# Designing a minibinder against Pre-mRNA-processing factor 6

The target is Pre-mRNA-processing factor 6.

Target sequence: MTLMAKAMQECPSSGILWAEAIFMEARPQRKTKCVDALKRCEHDPHVLLAASMLFWSERKISKARSWFHRTVKIDPDIGDAWAYFYKFEQIHGSEEQQQEVFKHCVNAEPHHGEKWATVSKNIENWRLKTGEILPLCAKSLEIPT

Starting minibinder: GLSEEEIEEKFPKVLWDYGRENGYENARDITIYLIIHDVPEDILKQLSPEQLKILEEAIRLYQ

Folding the sequences together gives this model.
């Protein structure tokens, strides 16, 4: 295999596309697409977030929690990952688990994420700190079905 | 933890056979498949405690 072929297997931007593709599939095909995404985009935080959402949609709470943890550990700057994780623990976790996500998100001070930016860069919210943005962002999210 | 090489060497035959039936030919890809689809209970029953440890190490490494 040439160096060019190996470089073409790298997919930081296609990780986002693979992550989006998982939930574009009909429910029976999501797992297959998720396996393909994980094989092609090793350790990509957007694919990991999508896998977390898939486990959540299947009510596999323990797996979803573990994968949310891995997602924010690999890239703590993705606000959307923190917001989904926070909402997840608001619904399924103990108060301690919810507060742990809150504390770690505040420490990470994420800057990225489409949903995160919608809240954090809204002119009405310009003075909000991370700890105020997180609950607002999580409130706006939909639980995966 | 175990290296990829050690996992490949020690990966249980029953998991190799199951993976091949589902189109996967290396321990990493089989492990990813098992993580997403869950390990069938009848497959789990065929694993010795030592083999279960190998699977757990593979899951830790590849998830």
């Amino acid at each position: 295999m040439t160096l060019m072929a190996k470089a073409m297997q790298e997919c930081p931007s296609s990780g986002i596309l693979w992550a989006e593709a998982i939930f574009m599939e009909a429910r029976p095909q999501r797992k297959t697409k998720c396996v393909d995404a994980l094989k092609r985009c090793e350790h990509d935080p957007h694919v990991l977030l999508a896998a977390s959402m898939l486990f959540w949609s299947e009510r596999k709470i323990s797996k979803a929690r573990s994968w949310f943890h891995r997602t924010v550990k690999i890239d703590p700057d993705i606000g959307d990952a923190w917001a989904y994780f926070y909402k997840f623990e608001q619904i399924h976790g103990s108060e301690e688990q919810q507060q742990e996500v809150f504390k770690h998100c505040v420490n990470a001070e994420p800057h990225h994420g489409e949903k995160w930016a919608t809240v954090s860069k809204n002119i009405e919210n310009w003075r909000l700190k991370t700890g105020e943005i997180l609950p607002l962002c999580a409130k706006s999210l939909e639980i995966p079905t | 933890g175990l290296s990829e090489e050690e996992i490949e060497e020690k990966f249980p035959k029953v998991l190799w056979d199951y993976g091949r039936e589902n189109g996967y030919e290396n321990a990493r890809d089989i492990t990813i498949y098992l993580i997403i689809h869950d390990v069938p209970e009848d497959i789990l029953k065929q694993l010795s405690p030592e083999q279960l440890k190998i699977l757990e190490e593979a899951i830790r490494l590849y998830q």

All structures and binding effects described here are computed predictions, and none has been measured in an experiment.

## The face toward target K39 and the supporting helix

Trial 1 introduces D29N into the starting binder, a predicted setback for binding. Binder D29, in helix 3, lies against target K39 and forms a salt bridge with it. Asparagine has nearly the same shape but no charge, and the variant has no reliable placement on the target. Losing the attraction to the lysine is a plausible cause, though the new contacts are unknown.

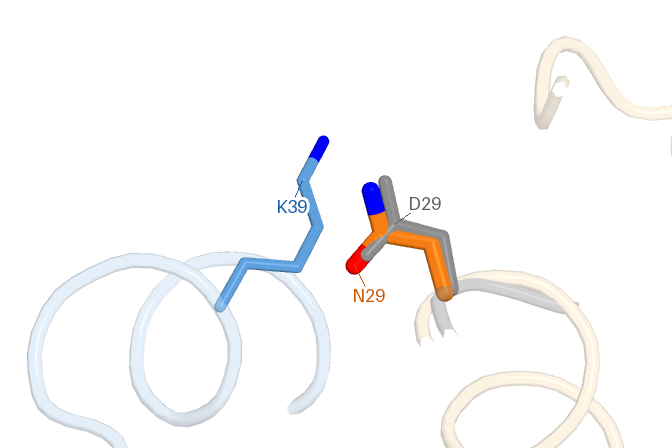
Binder mutation D29N, with the old side chain in gray, the new one in orange and target K39 in blue. Each close-up shows one of several predicted models, with close polar atoms joined by dashes; some don't hold up in repeat predictions, and the text doesn't count them.

Trial 2 tests K13F, and there is reason to expect that it makes binding weaker than in the starting design. Binder K13 sits in helix 2 and makes no lasting contact with the target, yet with phenylalanine there the binding arrangement becomes uncertain. The contacts do not explain this. Trading a flexible, charged side chain for an aromatic ring may disturb the binder itself.

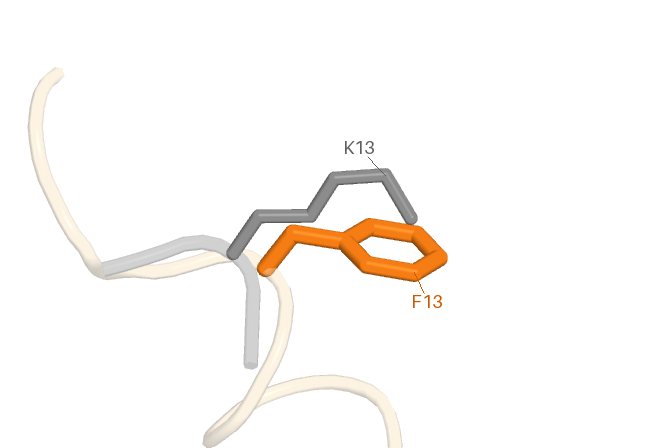
Binder mutation K13F, with no target residue near enough to draw.

In trial 3, I32E reduces predicted binding. Binder I32, in helix 3, rests against target V35, L38 and K39, whereas the glutamate variant finds no dependable fit. A nearby lysine might seem to invite an acid, but valine, leucine and the carbon stem of lysine make a nonpolar surface. Burying a carboxylate there is probably costly, and the starting design remains the best design so far.

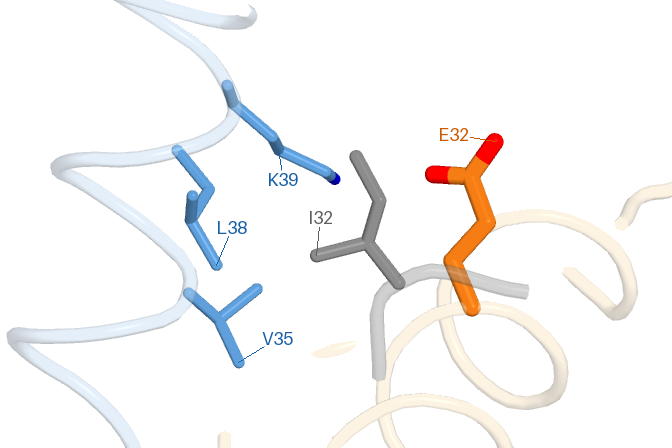
Binder mutation I32E beside target V35, L38 and K39.

Trial 4 introduces W16L, a predicted improvement for binding. Neither tryptophan nor leucine at this helix 2 position touches the target consistently, so direct contacts offer no explanation. Leucine is smaller and favors helices, and it may help the binder adopt a suitable shape. W16L is carried forward.

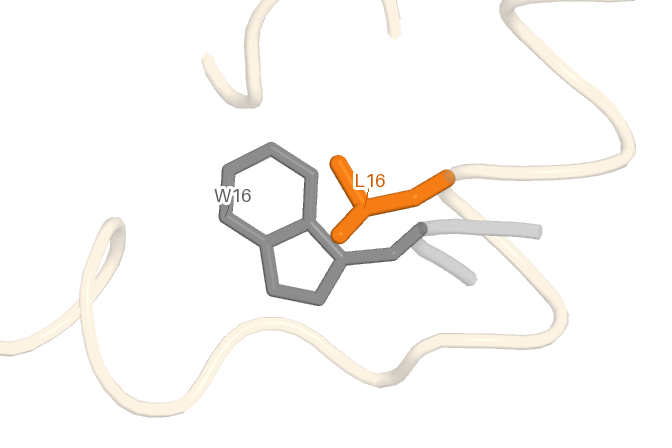
Binder mutation W16L, with no target residue close enough to appear.

## Helix 3, its adjoining loop and their target partners

Trial 5 adds H37V to the W16L design, and there is reason to expect weaker binding. Binder H37, in helix 3, leans on target K31, and valine keeps that same partner. The contacts therefore leave the loss unexplained, although a short, branched side chain offers less surface than a ring and tends to suit a helix poorly.

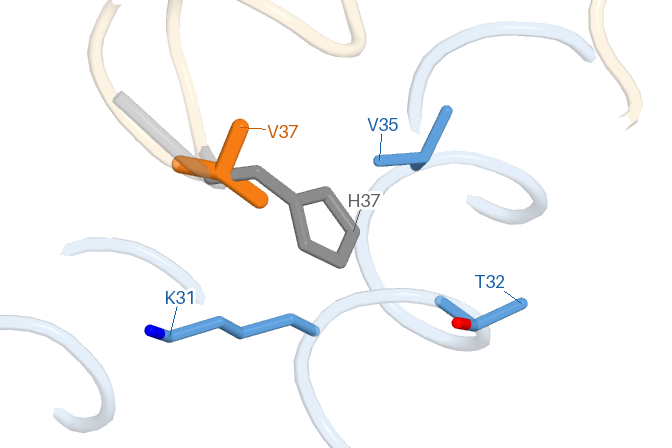
Binder mutation H37V near target K31, T32 and V35.

In trial 6, I36K sharply reduces modelled binding. Binder I36 nestles among target K31, C34, V35, L38 and F55, and with lysine in its place the binder cannot be positioned with confidence. This patch is largely hydrophobic, and its K31 is already positive. The likely problem is a charge that must shed water without finding an opposite charge in return.

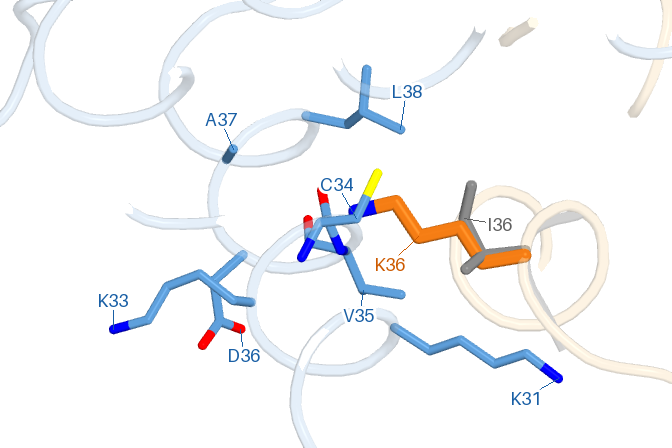
Binder mutation I36K, laid onto the earlier design's pose, among target residues including K31, C34, V35 and L38.

Trial 7 introduces D38S, a large predicted setback for binding. From the loop after helix 3, binder D38 forms salt bridges with target K60 and K63. Serine only grazes these lysines. Being short and neutral, it cannot replace the charge pairing, which suggests that an acid here helps anchor the binder.

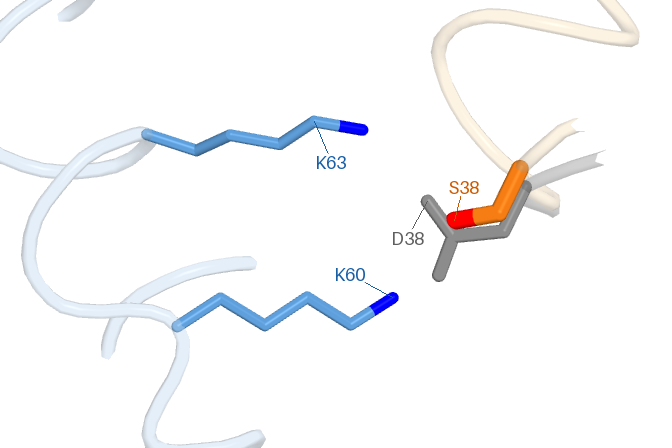
Binder mutation D38S beside target K60 and K63.

Trial 8 tests D29Y, which is expected to make binding much weaker. The mutation removes the binder aspartate that pairs with target K39, and no trustworthy bound arrangement emerges. Tyrosine and the earlier asparagine differ greatly in size but are both neutral. Their results fit a preference for a small acid here.

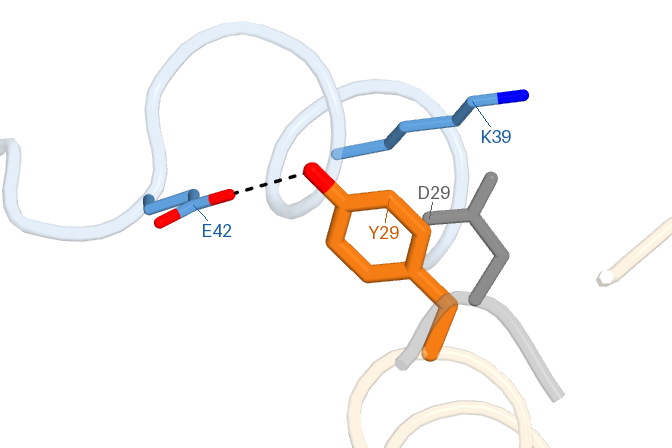
Binder mutation D29Y near target K39 and E42.

In trial 9, I35L reduces computed binding. Binder I35 makes a backbone hydrogen bond to target K63 and sits against target W67. Leucine preserves the hydrogen bond but loses the tryptophan contact, which binder I36 picks up instead. That exchange apparently does not compensate, so the branching of a side chain can matter even when its size stays the same.

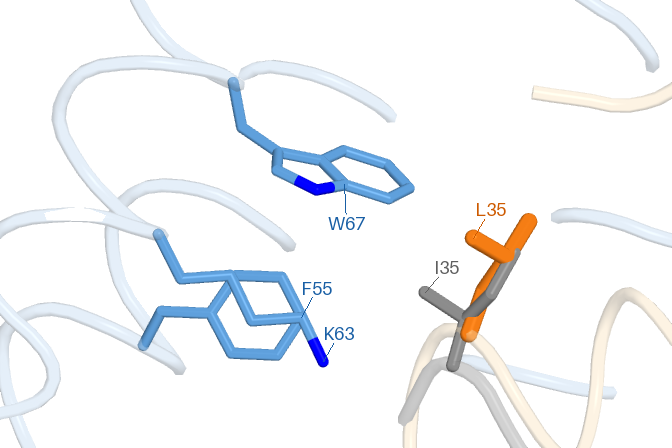
Binder mutation I35L with target F55, K63 and W67.

Trial 10 introduces H37F into the W16L design, a predicted improvement for binding. Where histidine meets only target K31, phenylalanine also reaches target T32 and V35. A larger, nonpolar ring seems to cover more of this target helix, a reach that valine lacks in trial 5. The best design so far is now W16L+H37F.

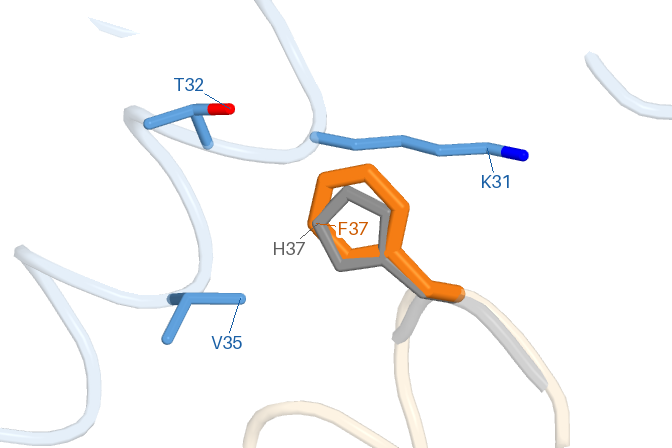
Binder mutation H37F against target K31, T32 and V35.

## Around target V35 and K39, and the scaffold behind the interface

Trial 11 repeats D29N, now on W16L+H37F, and there is reason to expect much weaker binding. Binder D29 still forms its salt bridge with target K39 in that design, and the neutral amide again leaves the complex poorly defined. The mutations adopted elsewhere do not make this substitution tolerable.

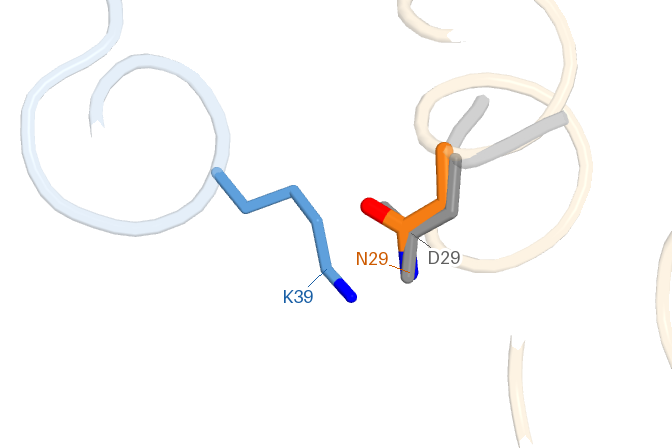
Binder mutation D29N beside target K39.

In trial 12, K13F greatly reduces the predicted binding of W16L+H37F. As before, the binder lysine has no stable partner on the target, and the phenylalanine variant has no convincing placement. Any cause is probably indirect.

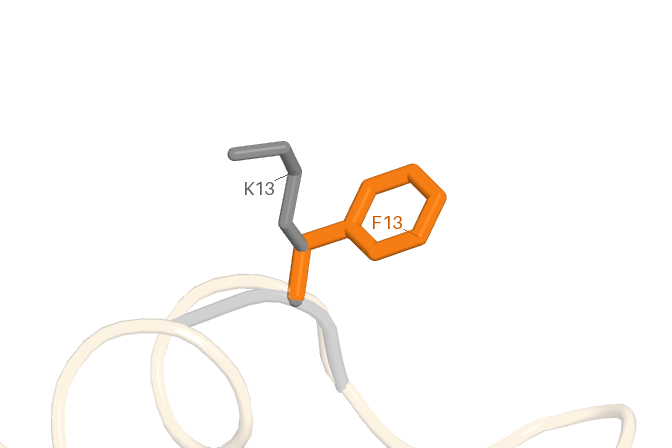
Binder mutation K13F, laid onto the earlier design's pose, with no target residue within drawing range.

Trial 13 introduces Y24H, a modelled improvement for binding. Binder Y24, in a loop, lies against target V35 and K39. Histidine gives up the valine contact but stays against K39 and forms a hydrogen bond with it. Nearby, binder R28 recovers a hydrogen bond to the backbone of target L38 that is also seen in the starting design, while binder D29 loses its salt bridge with K39.

The smaller ring may allow a better set of polar contacts around the lysine. The result also qualifies the lesson of binder position 29: aspartate is favored over the replacements tried, but its salt bridge is not indispensable. Y24H is carried forward with W16L and H37F.

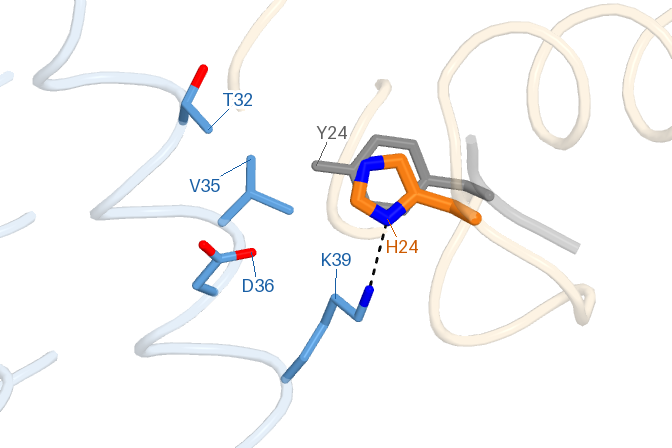
Binder mutation Y24H near target T32, V35, D36 and K39.

Trial 14 tests Y33F, and there is reason to expect much weaker binding than in the best design so far. Binder Y33, in helix 3, presses on target V35, while phenylalanine only brushes target K31 and V35. Binder R28 also loses its hydrogen bond to the backbone of target L38, and binder Q63 no longer rests against target R70. Since only a hydroxyl is removed, these scattered losses suggest that it helps set how the whole binder sits.

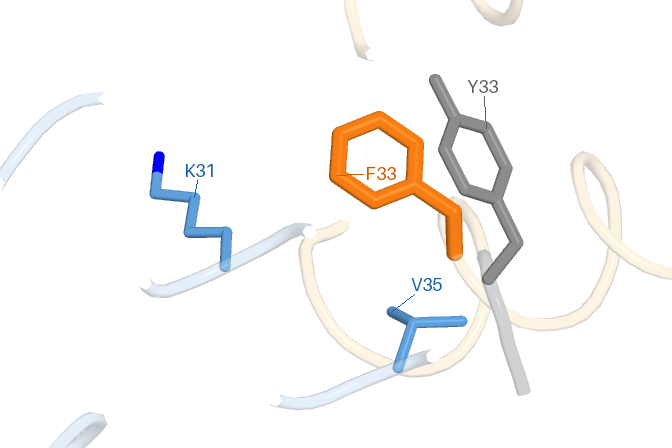
Binder mutation Y33F beside target K31 and V35.

In trial 15, K13F strongly reduces the computed binding of W16L+Y24H+H37F. Binder K13 again lacks a persistent target contact, and the variant again has no well-defined bound position. The contacts give no reason, but the same direction in three backgrounds makes this a consistent prediction.

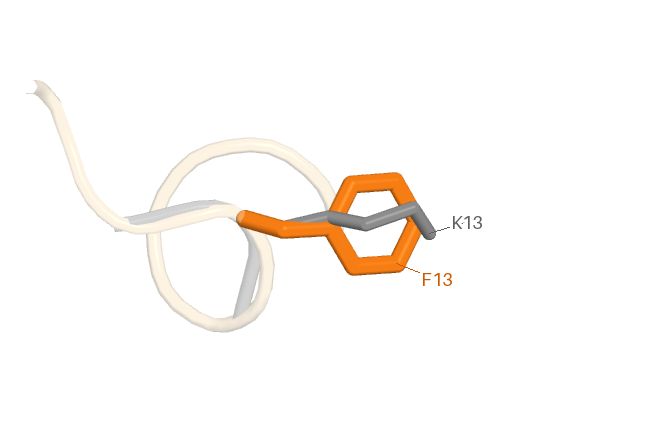
Binder mutation K13F, superimposed on the earlier design's pose, with no target residue close enough to show.

Trial 16 introduces E8I, a large predicted setback for binding. Binder E8, in helix 1, has no regular contact with the target, and the isoleucine variant cannot be placed reliably. No lost contact accounts for this. The glutamate may stabilize its helix or add to a general attraction toward the lysine-rich site.

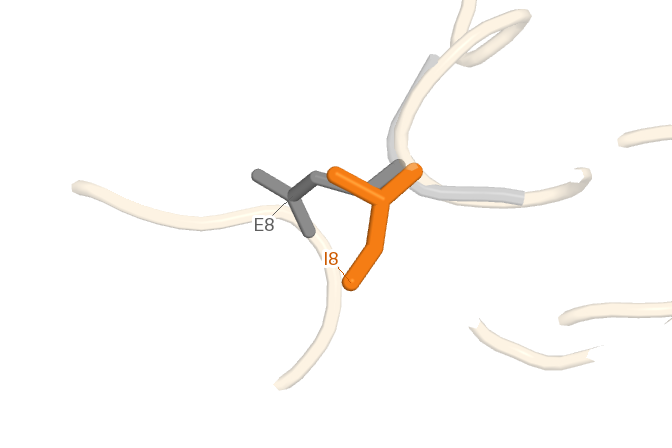
Binder mutation E8I, laid onto the earlier design's pose, with no target residue near enough to draw.

## The interface as a whole

The best design overall is W16L+Y24H+H37F. It is predicted to bind far better than the starting design, and its interface is modelled with confidence.

Final minibinder: GLSEEEIEEKFPKVLLDYGRENGHENARDITIYLIIFDVPEDILKQLSPEQLKILEEAIRLYQ

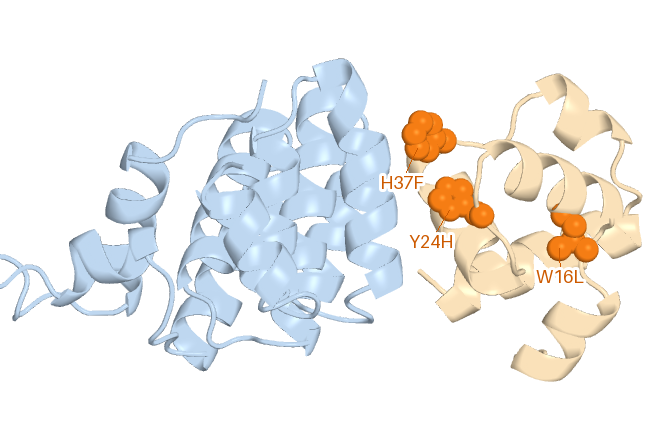
The final complex, with the target in pale blue, the binder in pale orange and the side chains changed by W16L+Y24H+H37F as orange spheres.

The predictions favor a hydrophobic face on binder helix 3. Binder I32 and I36 cover the patch around target V35 and L38, with I36 extending to target C34 and F55. At binder position 35, isoleucine meets target W67 and is preferred to leucine. Aromatic rings complete this face: phenylalanine at binder position 37 spans target K31, T32 and V35, and binder position 33 favors tyrosine with its hydroxyl intact.

Around that face, the predictions favor polar partners for the target's basic residues. Binder D38 supplies an acid for target K60 and K63. Binder H24 and D29 sit against target K39, binder R28 forms hydrogen bonds to the backbone of target L38 and K39, and binder Q63 makes a backbone hydrogen bond to target R70.

Away from the interface, leucine is preferred to tryptophan at binder position 16. The predictions argue against putting charges like glutamate or lysine into the hydrophobic face at positions 32 and 36, replacing D29 or D38 with neutral residues, or shrinking position 37 to valine. They also disfavor the hydrophobic replacements tried at binder E8 and K13, even though neither residue has a lasting contact with the target.